# Side-chain swaps in a minibinder against a bacterial response regulator

The target is a bacterial DNA-binding response regulator, or possibly one domain of it.

Target sequence: MLYDEKHILLIDDDERILSLLNTFLNQNGFITSSAKNSQEARSLLDYFEFDILIIDIMMPGETGLELLESLRKNNNIPIILLSAKGETSDKISGLELGADDYLSKPFEPKELLLRIKNLLSRNNLTEETTYEQRVKIGTKIFDLERMELQENNQVISLTTIETKLLKIFCSSPKTVIKRDRIISELGYKTGSNQRNERNVDVQVTRLRKKIEQDPKNPRFLKTIRGKGYRLLP

Starting minibinder: SRRELIEEKAERRARHLKNIPEPSPGEREKLVDLIVKRFADNLPPFEFTDEDVRDVLEFIEEYFGVEVLDEDFERARAILNSR

Modelled complex:
């Protein structure tokens, strides 16, 4: 799906609405998180990245407008407000406070979906892709064009296999890379699948010694048991 | 299978975790609880067995990179079955 893996935070004190929208948006390829109030929303924002926020205006305690105002002090994530029927002043106030769109209750879930897609489409068109050339891994940078790993403007020596392996991970960051794909890309020609997988595991161990501060407790190049490996820059 | 569904949800959701320095013990506990709640939000409405709870916690450690302790089991079970 075009919007696969985009992460939506739903903020509404009505658990029935949260459940309905979670199910609907999940079926349309989105990953969702829900919060019943502003405190839960802030906890989630502290730990997770979101591509769009859906905020109900009418919540007990801190209102959605107050939350919006607070978030906009240091946040420009797209925000859609959910407003009560007939509350024109709330829509105007929300847009002035920095909301990107609004939707009046009651609404069709499909209408919300279309507004989400519209906002995500606009943001995708403005994103830079410069990190594809240089990938930061903690204090180190892998330059995909030069095929060099650097720290503090000094080149860190890599073998040919280590370089190819790091390229595989840096070309698809945050993605689980299966051992079979690594075997194919490293050009292991013959031998049993067990031997080739063992060779991959050895090379990952060697690469960890070059990119991790503590190779025994890796932070960036993670093993995904039974599946392969993933680089989390 | 149920285990495979749980694993798929862990894998997809781990991509959105912020890169956070090693959390303090209190921060670690809060983070585990938040991640467990996300499983409840995004899995079909079924009752989580003790085996399911153990699977959730295993995949939290594996995919999110957050240390899971024995003490997390009872809280995770309560969160997952509080629906």

Every structure and binding outcome here is computed rather than measured.

## Variant 1: K18D

Swapping the binder's loop residue K18 for aspartate is predicted to diminish binding. The lysine lies against the target's Y47, F48 and E49 and hydrogen-bonds to the backbone of L45 and Y47. With aspartate, the binder has no reliable placement. A negative charge near the acidic E49 is a plausible cause.

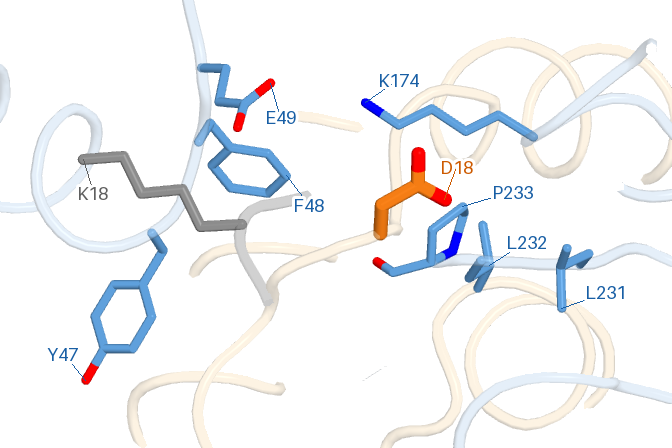
K18D near the target's Y47, F48 and E49, with the variant overlaid on the earlier pose (old side chain gray, new orange, target blue). These views use one predicted model apiece and draw its polar contacts as dashes; the text counts only contacts that most of the models share.

## Variant 2: N42Q and Y63R

The calculation disfavors N42Q in helix 2 combined with Y63R in helix 3. In the parent sequence, N42 hydrogen-bonds to the target's N26 and T32, and the backbone of Y63 bonds to the target's R230. The variant's pose is uncertain. Glutamine may be too long for its site, or arginine may repel R230, but the two effects cannot be separated.

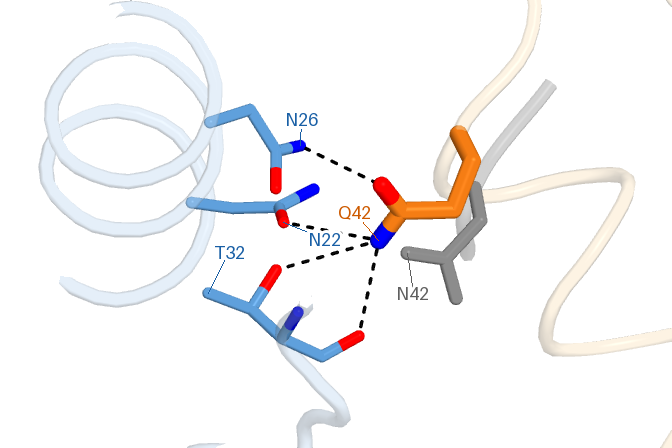
N42Q beside the target's N22, N26 and T32.

## Variant 3: A14S

A14S, in helix 1, is predicted to bind better. Alanine only grazes the target's R230, whereas serine forms a hydrogen bond with it. The hydroxyl probably helps by giving the arginine a partner while adding little bulk. S14 joins the parent sequence.

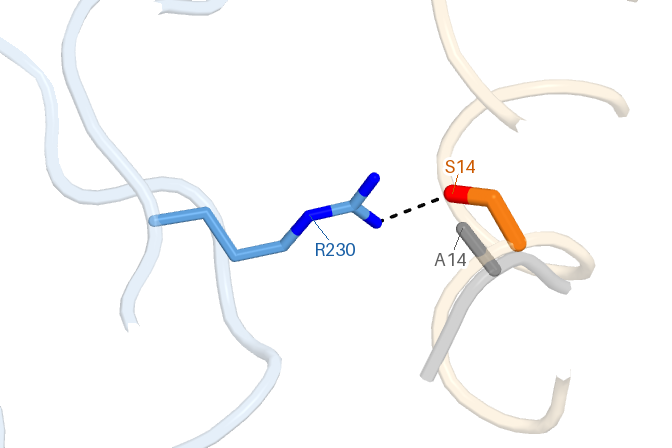
A14S beside the target's R230.

## Variant 4: R38M

Predicted affinity is higher with R38M in helix 2. In the current parent sequence, the arginine hydrogen-bonds to the target's H7 and S33 and rests against F48. Methionine gives up those bonds but keeps the ring contact, suggesting that a flexible nonpolar chain suits this spot better than a charged one. Elsewhere, the binder's N19 bonds to the target's R219 and its F64 meets F48, while its K30 leaves Y47. M38 is carried forward.

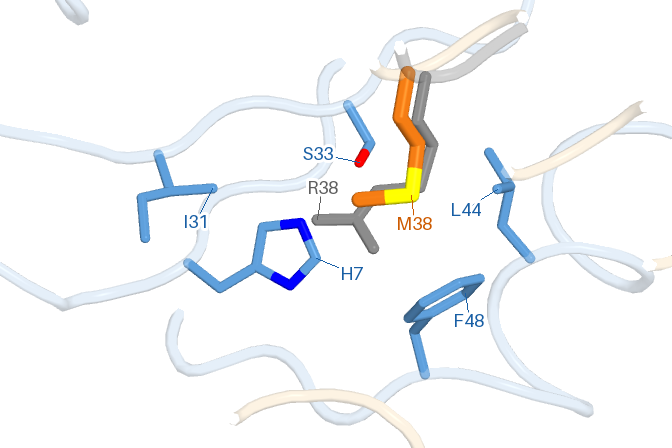
R38M among the target's H7, I31, S33, L44 and F48.

## Variant 5: E11F and N19Q

Together, E11F in helix 1 and N19Q in the loop are inferior by the score. E11 touches the target's V176 and N19 hydrogen-bonds to its R219, but neither replacement holds a lasting contact. The binder's S14 also loses R230, and its E62 loses I224 and R225. The binder appears to shift on this part of the target, though neither swap can be singled out.

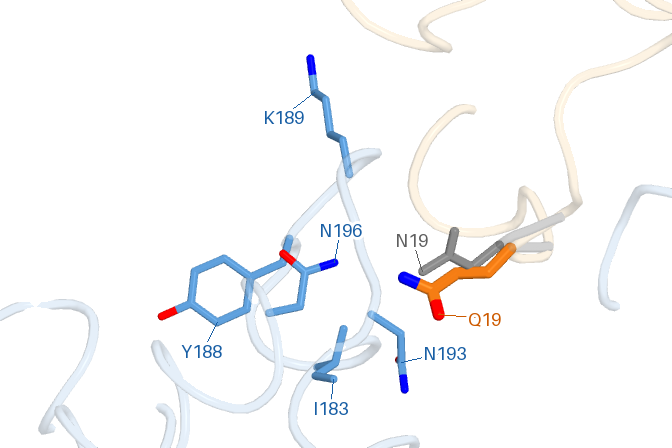
N19Q with the target's I183, Y188, K189, N193 and N196, the old binder overlaid on the new pose.

## Variant 6: K18E

The loop swap K18E is predicted to bind far worse. Glutamate still lies along the target's Y47, F48 and E49, but it loses lysine's hydrogen bond to the L45 backbone and brings a negative charge close to E49. The binder's N19, E62 and F64 also lose contacts, while its K37 and D41 gain bonds to the target's S34. Since aspartate is disfavored here too, charge repulsion is the likely explanation.

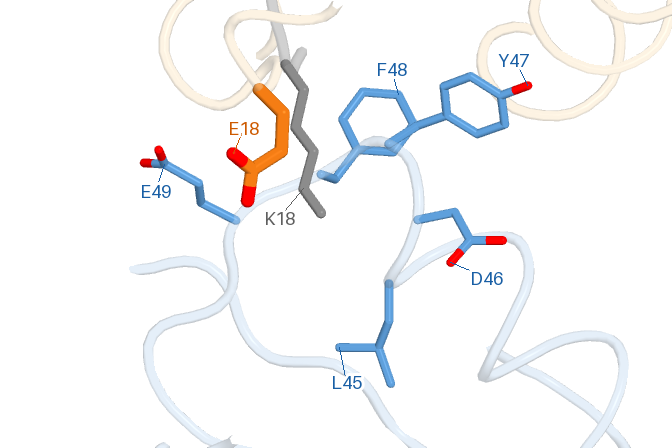
K18E along the target's L45, D46, Y47, F48 and E49.

## Variant 7: E7V and N42M

Predicted affinity is lower when E7V in helix 1 accompanies N42M in helix 2. Valine cannot form the salt bridge that E7 makes with the target's K227. Methionine lacks the amide that N42 offers to the target's N26 and T32, and it settles on no other partner. The binder's N19 and E62 lose contacts as well. Either swap could account for the result.

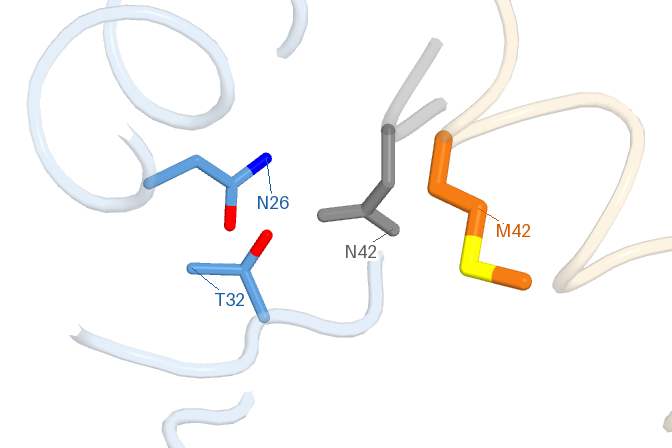
N42M beside the target's N26 and T32.

## Variant 8: R13L and K30E

The pair R13L in helix 1 and K30E in helix 2 is predicted to boost binding greatly. Leucine keeps arginine's contact with the target's I31, now pairing two nonpolar side chains. K30 only brushes the target's Y47, whereas E30 hydrogen-bonds to both S43 and Y47, whose hydroxyls suit a carboxylate. The binder's R12 also gains bonds to the target backbone at D4 and G29. The share due to each swap is unknown, and both enter the parent sequence.

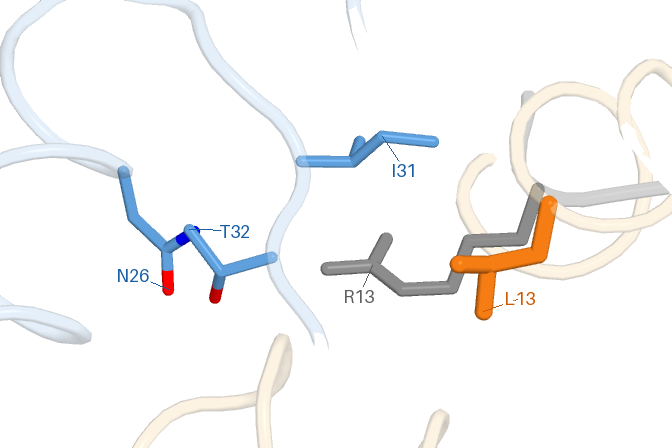
R13L near the target's N26, I31 and T32.

## Variant 9: H16Y and E62K

H16Y in helix 1 with E62K in helix 3 leaves predicted binding about the same. Like histidine, tyrosine rests on the target's H7 and bonds to the backbone of E5 and E49. K62 retains the target's I224 and the bond to the R225 backbone, but no longer nestles against R225. The binder's R12 loses its hold on D4 and G29, while its N19 and D41 gain bonds. Preserved backbone bonding may explain the tolerance. Neither swap is kept.

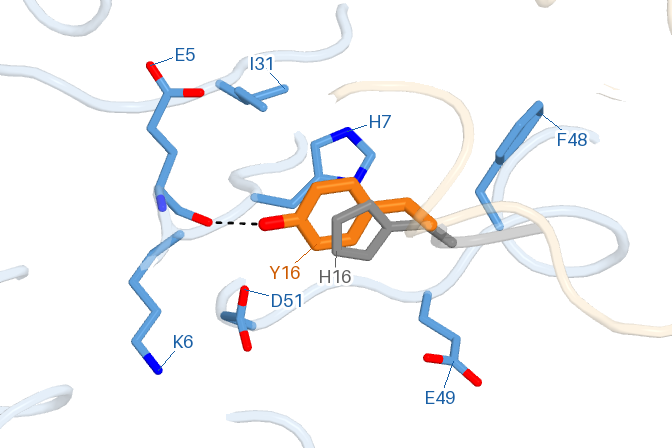
H16Y near the target's E5, H7, F48 and E49.

## Variant 10: E62D

The calculation is essentially indifferent to E62D in helix 3. Glutamate touches the target's I224 and R225 and bonds to the R225 backbone. The shorter aspartate gives up I224 and that bond but forms a salt bridge with R225. The trade appears even, and E62 stays.

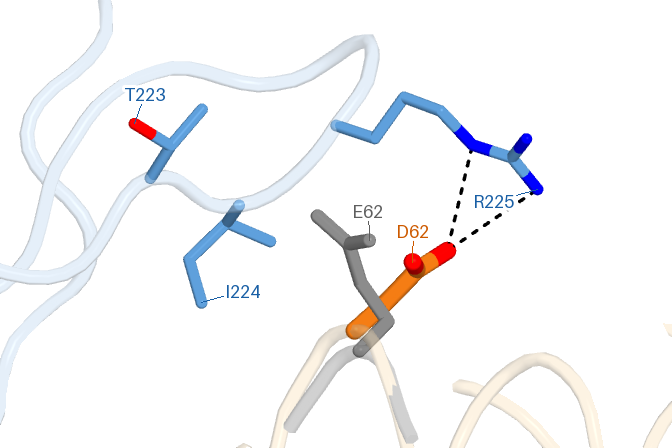
E62D beside the target's T223, I224 and R225.

## Variant 11: E11K

Predicted affinity hardly moves with E11K in helix 1. Glutamate lies against the target's V176 and hydrogen-bonds to its backbone, while lysine finds no consistent partner. The binder's E62 also loses its bond to the target's R225. These contacts seem to contribute little, but the swap brings no gain and is dropped.

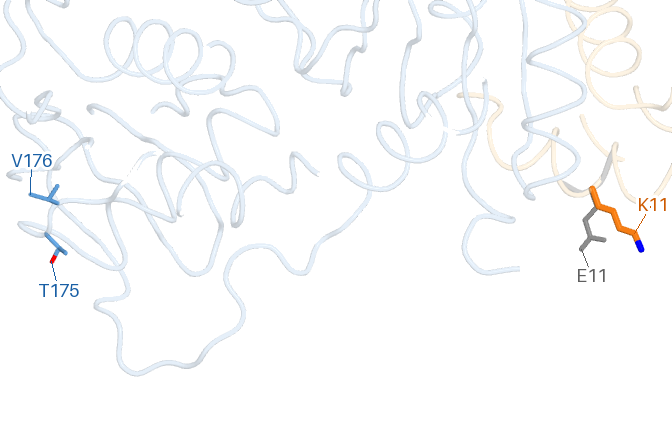
E11K near the target's T175 and V176.

## Variant 12: K18R

K18R, in the loop, is level with the parent sequence by the score. Arginine preserves lysine's contacts with the target's L45, Y47, F48 and E49 and adds a hydrogen bond to the F48 backbone. Set beside the two acidic swaps, this suggests that a long, positively charged side chain matters more than its exact tip. K18 remains.

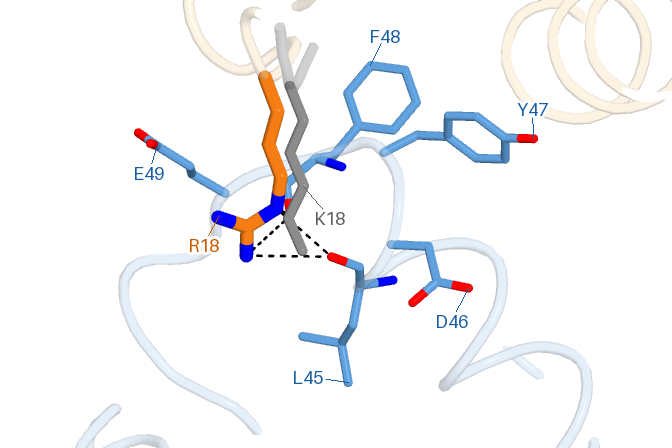
K18R along the target's L45, D46, Y47, F48 and E49.

## Variant 13: E7Q and Y63V

Combining E7Q in helix 1 with Y63V in helix 3 is predicted to bind about as well. Glutamine loses the salt bridge to the target's K227, and valine loses tyrosine's contacts with I224 and R230. The binder's E11, S14 and E62 shed contacts too, including the serine's bond to R230. The contacts do not explain why so many losses cost so little. The parent sequence is unchanged.

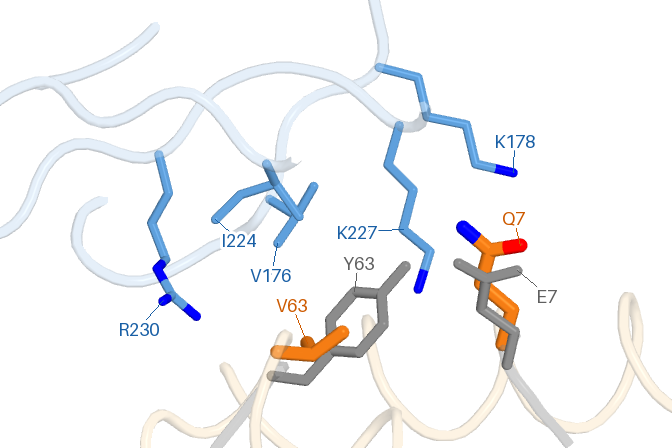
Y63V and E7Q with the target's V176, K178, I224, K227 and R230.

## Variant 14: R12K

R12K, in helix 1, makes little difference to predicted binding. Arginine bonds to the target backbone at D4 and G29 and lies against D4 and I31, whereas lysine merely skims I31. A new salt bridge between the binder's R15 and the target's E5 may compensate, or the lost bonds may matter little. R12 is retained.

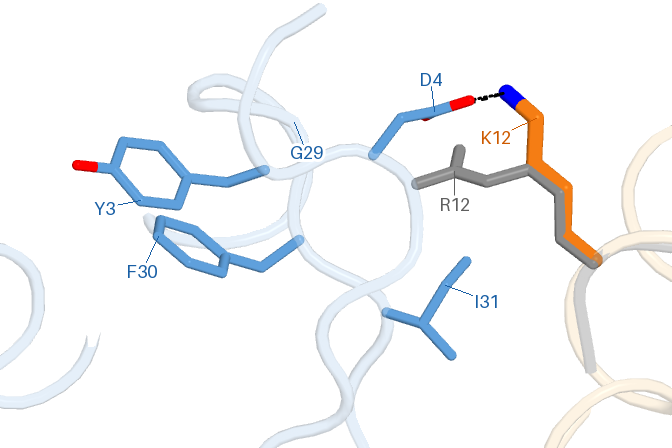
R12K near the target's D4, G29 and I31.

## Variant 15: R12A

The calculation neither favors nor disfavors R12A at the same position. Alanine keeps contact with the target's I31 but cannot reach D4 or G29, and no replacement contact appears. Removing most of a side chain is a direct test of its value, and it suggests that the arginine's hydrogen bonds are dispensable. The parent sequence stays as it is.

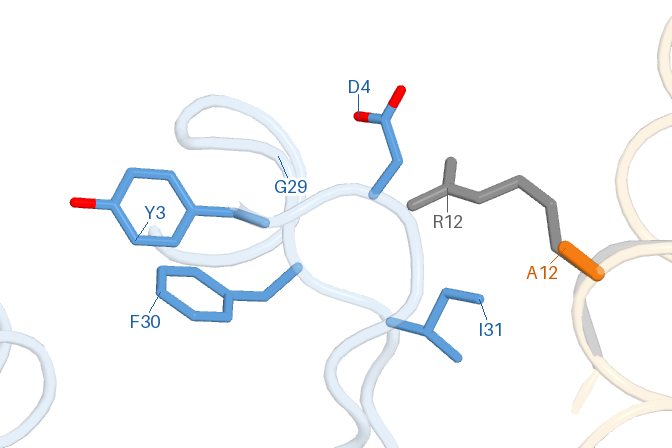
R12A near the target's D4, G29 and I31.

## Variant 16: N19Q

On its own, the loop swap N19Q leaves predicted affinity roughly unchanged. In the current parent sequence, asparagine makes only glancing contact with the target's R219, and the longer glutamine bonds to the L232 backbone. This hints that E11F was the costlier swap in variant 5, although the parent sequence has changed since then. N19 stays.

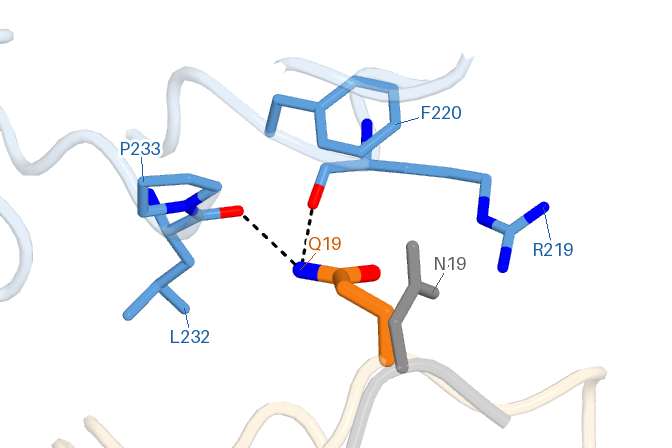
N19Q near the target's R219, F220, L232 and P233.

## Variant 17: L31D and D41N

L31D and D41N, both in helix 2, are strongly disfavored by the calculation. Leucine spans the target's Y47 and F48, but aspartate touches only Y47. N41 keeps contact with the target's N22 and S34, while losing S33 and the bond to the S34 backbone. The binder's R12 loses contacts, and its L17, I20 and I35 gain some. A charge placed against aromatic rings is the likelier problem, though this pair alone cannot show it.

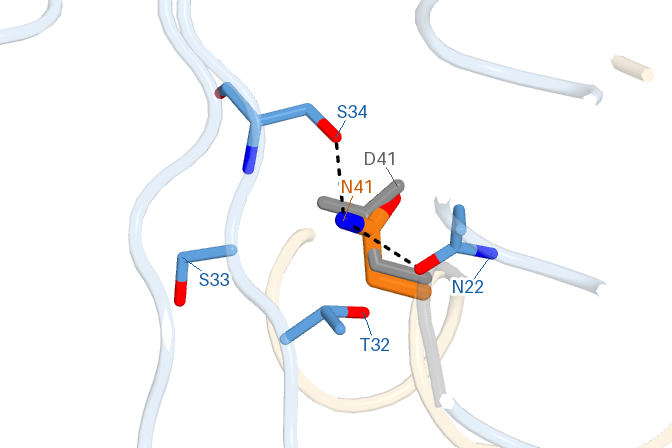
D41N beside the target's N22, T32, S33 and S34.

## Variant 18: L31D

L31D alone is predicted to bind much worse, so it is enough to explain the preceding drop. Aspartate hydrogen-bonds to the target's Y47 but again loses leucine's contact with F48. The binder's I35 also leaves F48, and its E30 loses the bonds to S43 and Y47. A new salt bridge from the binder's R15 to the target's E5 does not make up for this. The carboxylate probably disrupts a nonpolar cluster around the two rings, so L31 is kept.

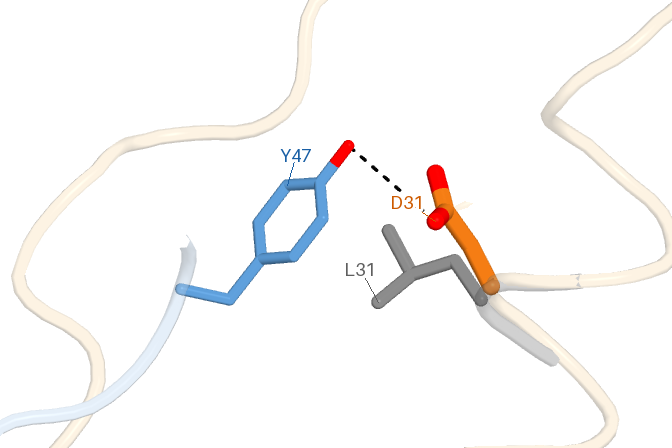
L31D beside the target's Y47, with the old binder overlaid on the new pose.

## What this target wants from a binder

The best design is variant 8, which carries R13L, A14S, K30E and R38M. It has a confidently modelled interface and is predicted to bind far better than the starting minibinder.

Final sequence: SRRELIEEKAERLSRHLKNIPEPSPGEREELVDLIVKMFADNLPPFEFTDEDVRDVLEFIEEYFGVEVLDEDFERARAILNSR

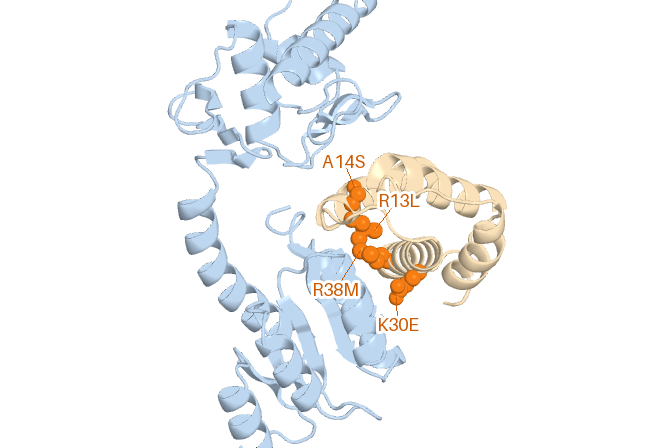
The final complex, with the target pale blue, the binder pale orange and the side chains that differ from the start as orange spheres.

The predictions favor nonpolar cover for the target's Y47 and F48, supplied by the binder's L17, I20, L31, L34, I35, M38 and F64. Within this cluster, leucine is strongly preferred to aspartate at position 31, and methionine is preferred to arginine at 38. Next to it, binder position 18 suits lysine or arginine, which can bond to the target backbone near E49.

Around this core, the predictions favor serine at binder position 14, facing the target's R230. They also favor leucine at 13, against the target's I31, together with glutamate at 30, bonded to S43 and Y47. Asparagine at 42 is worth keeping for the target's N26 and T32, although its replacements were only disfavored alongside other swaps. Binder positions 7, 11, 12, 16, 19, 62 and 63 each tolerate at least one swap in the final background, so their contacts appear less critical.

Above all, the predictions argue against an acidic side chain at binder position 18 or 31, even where it makes a new hydrogen bond.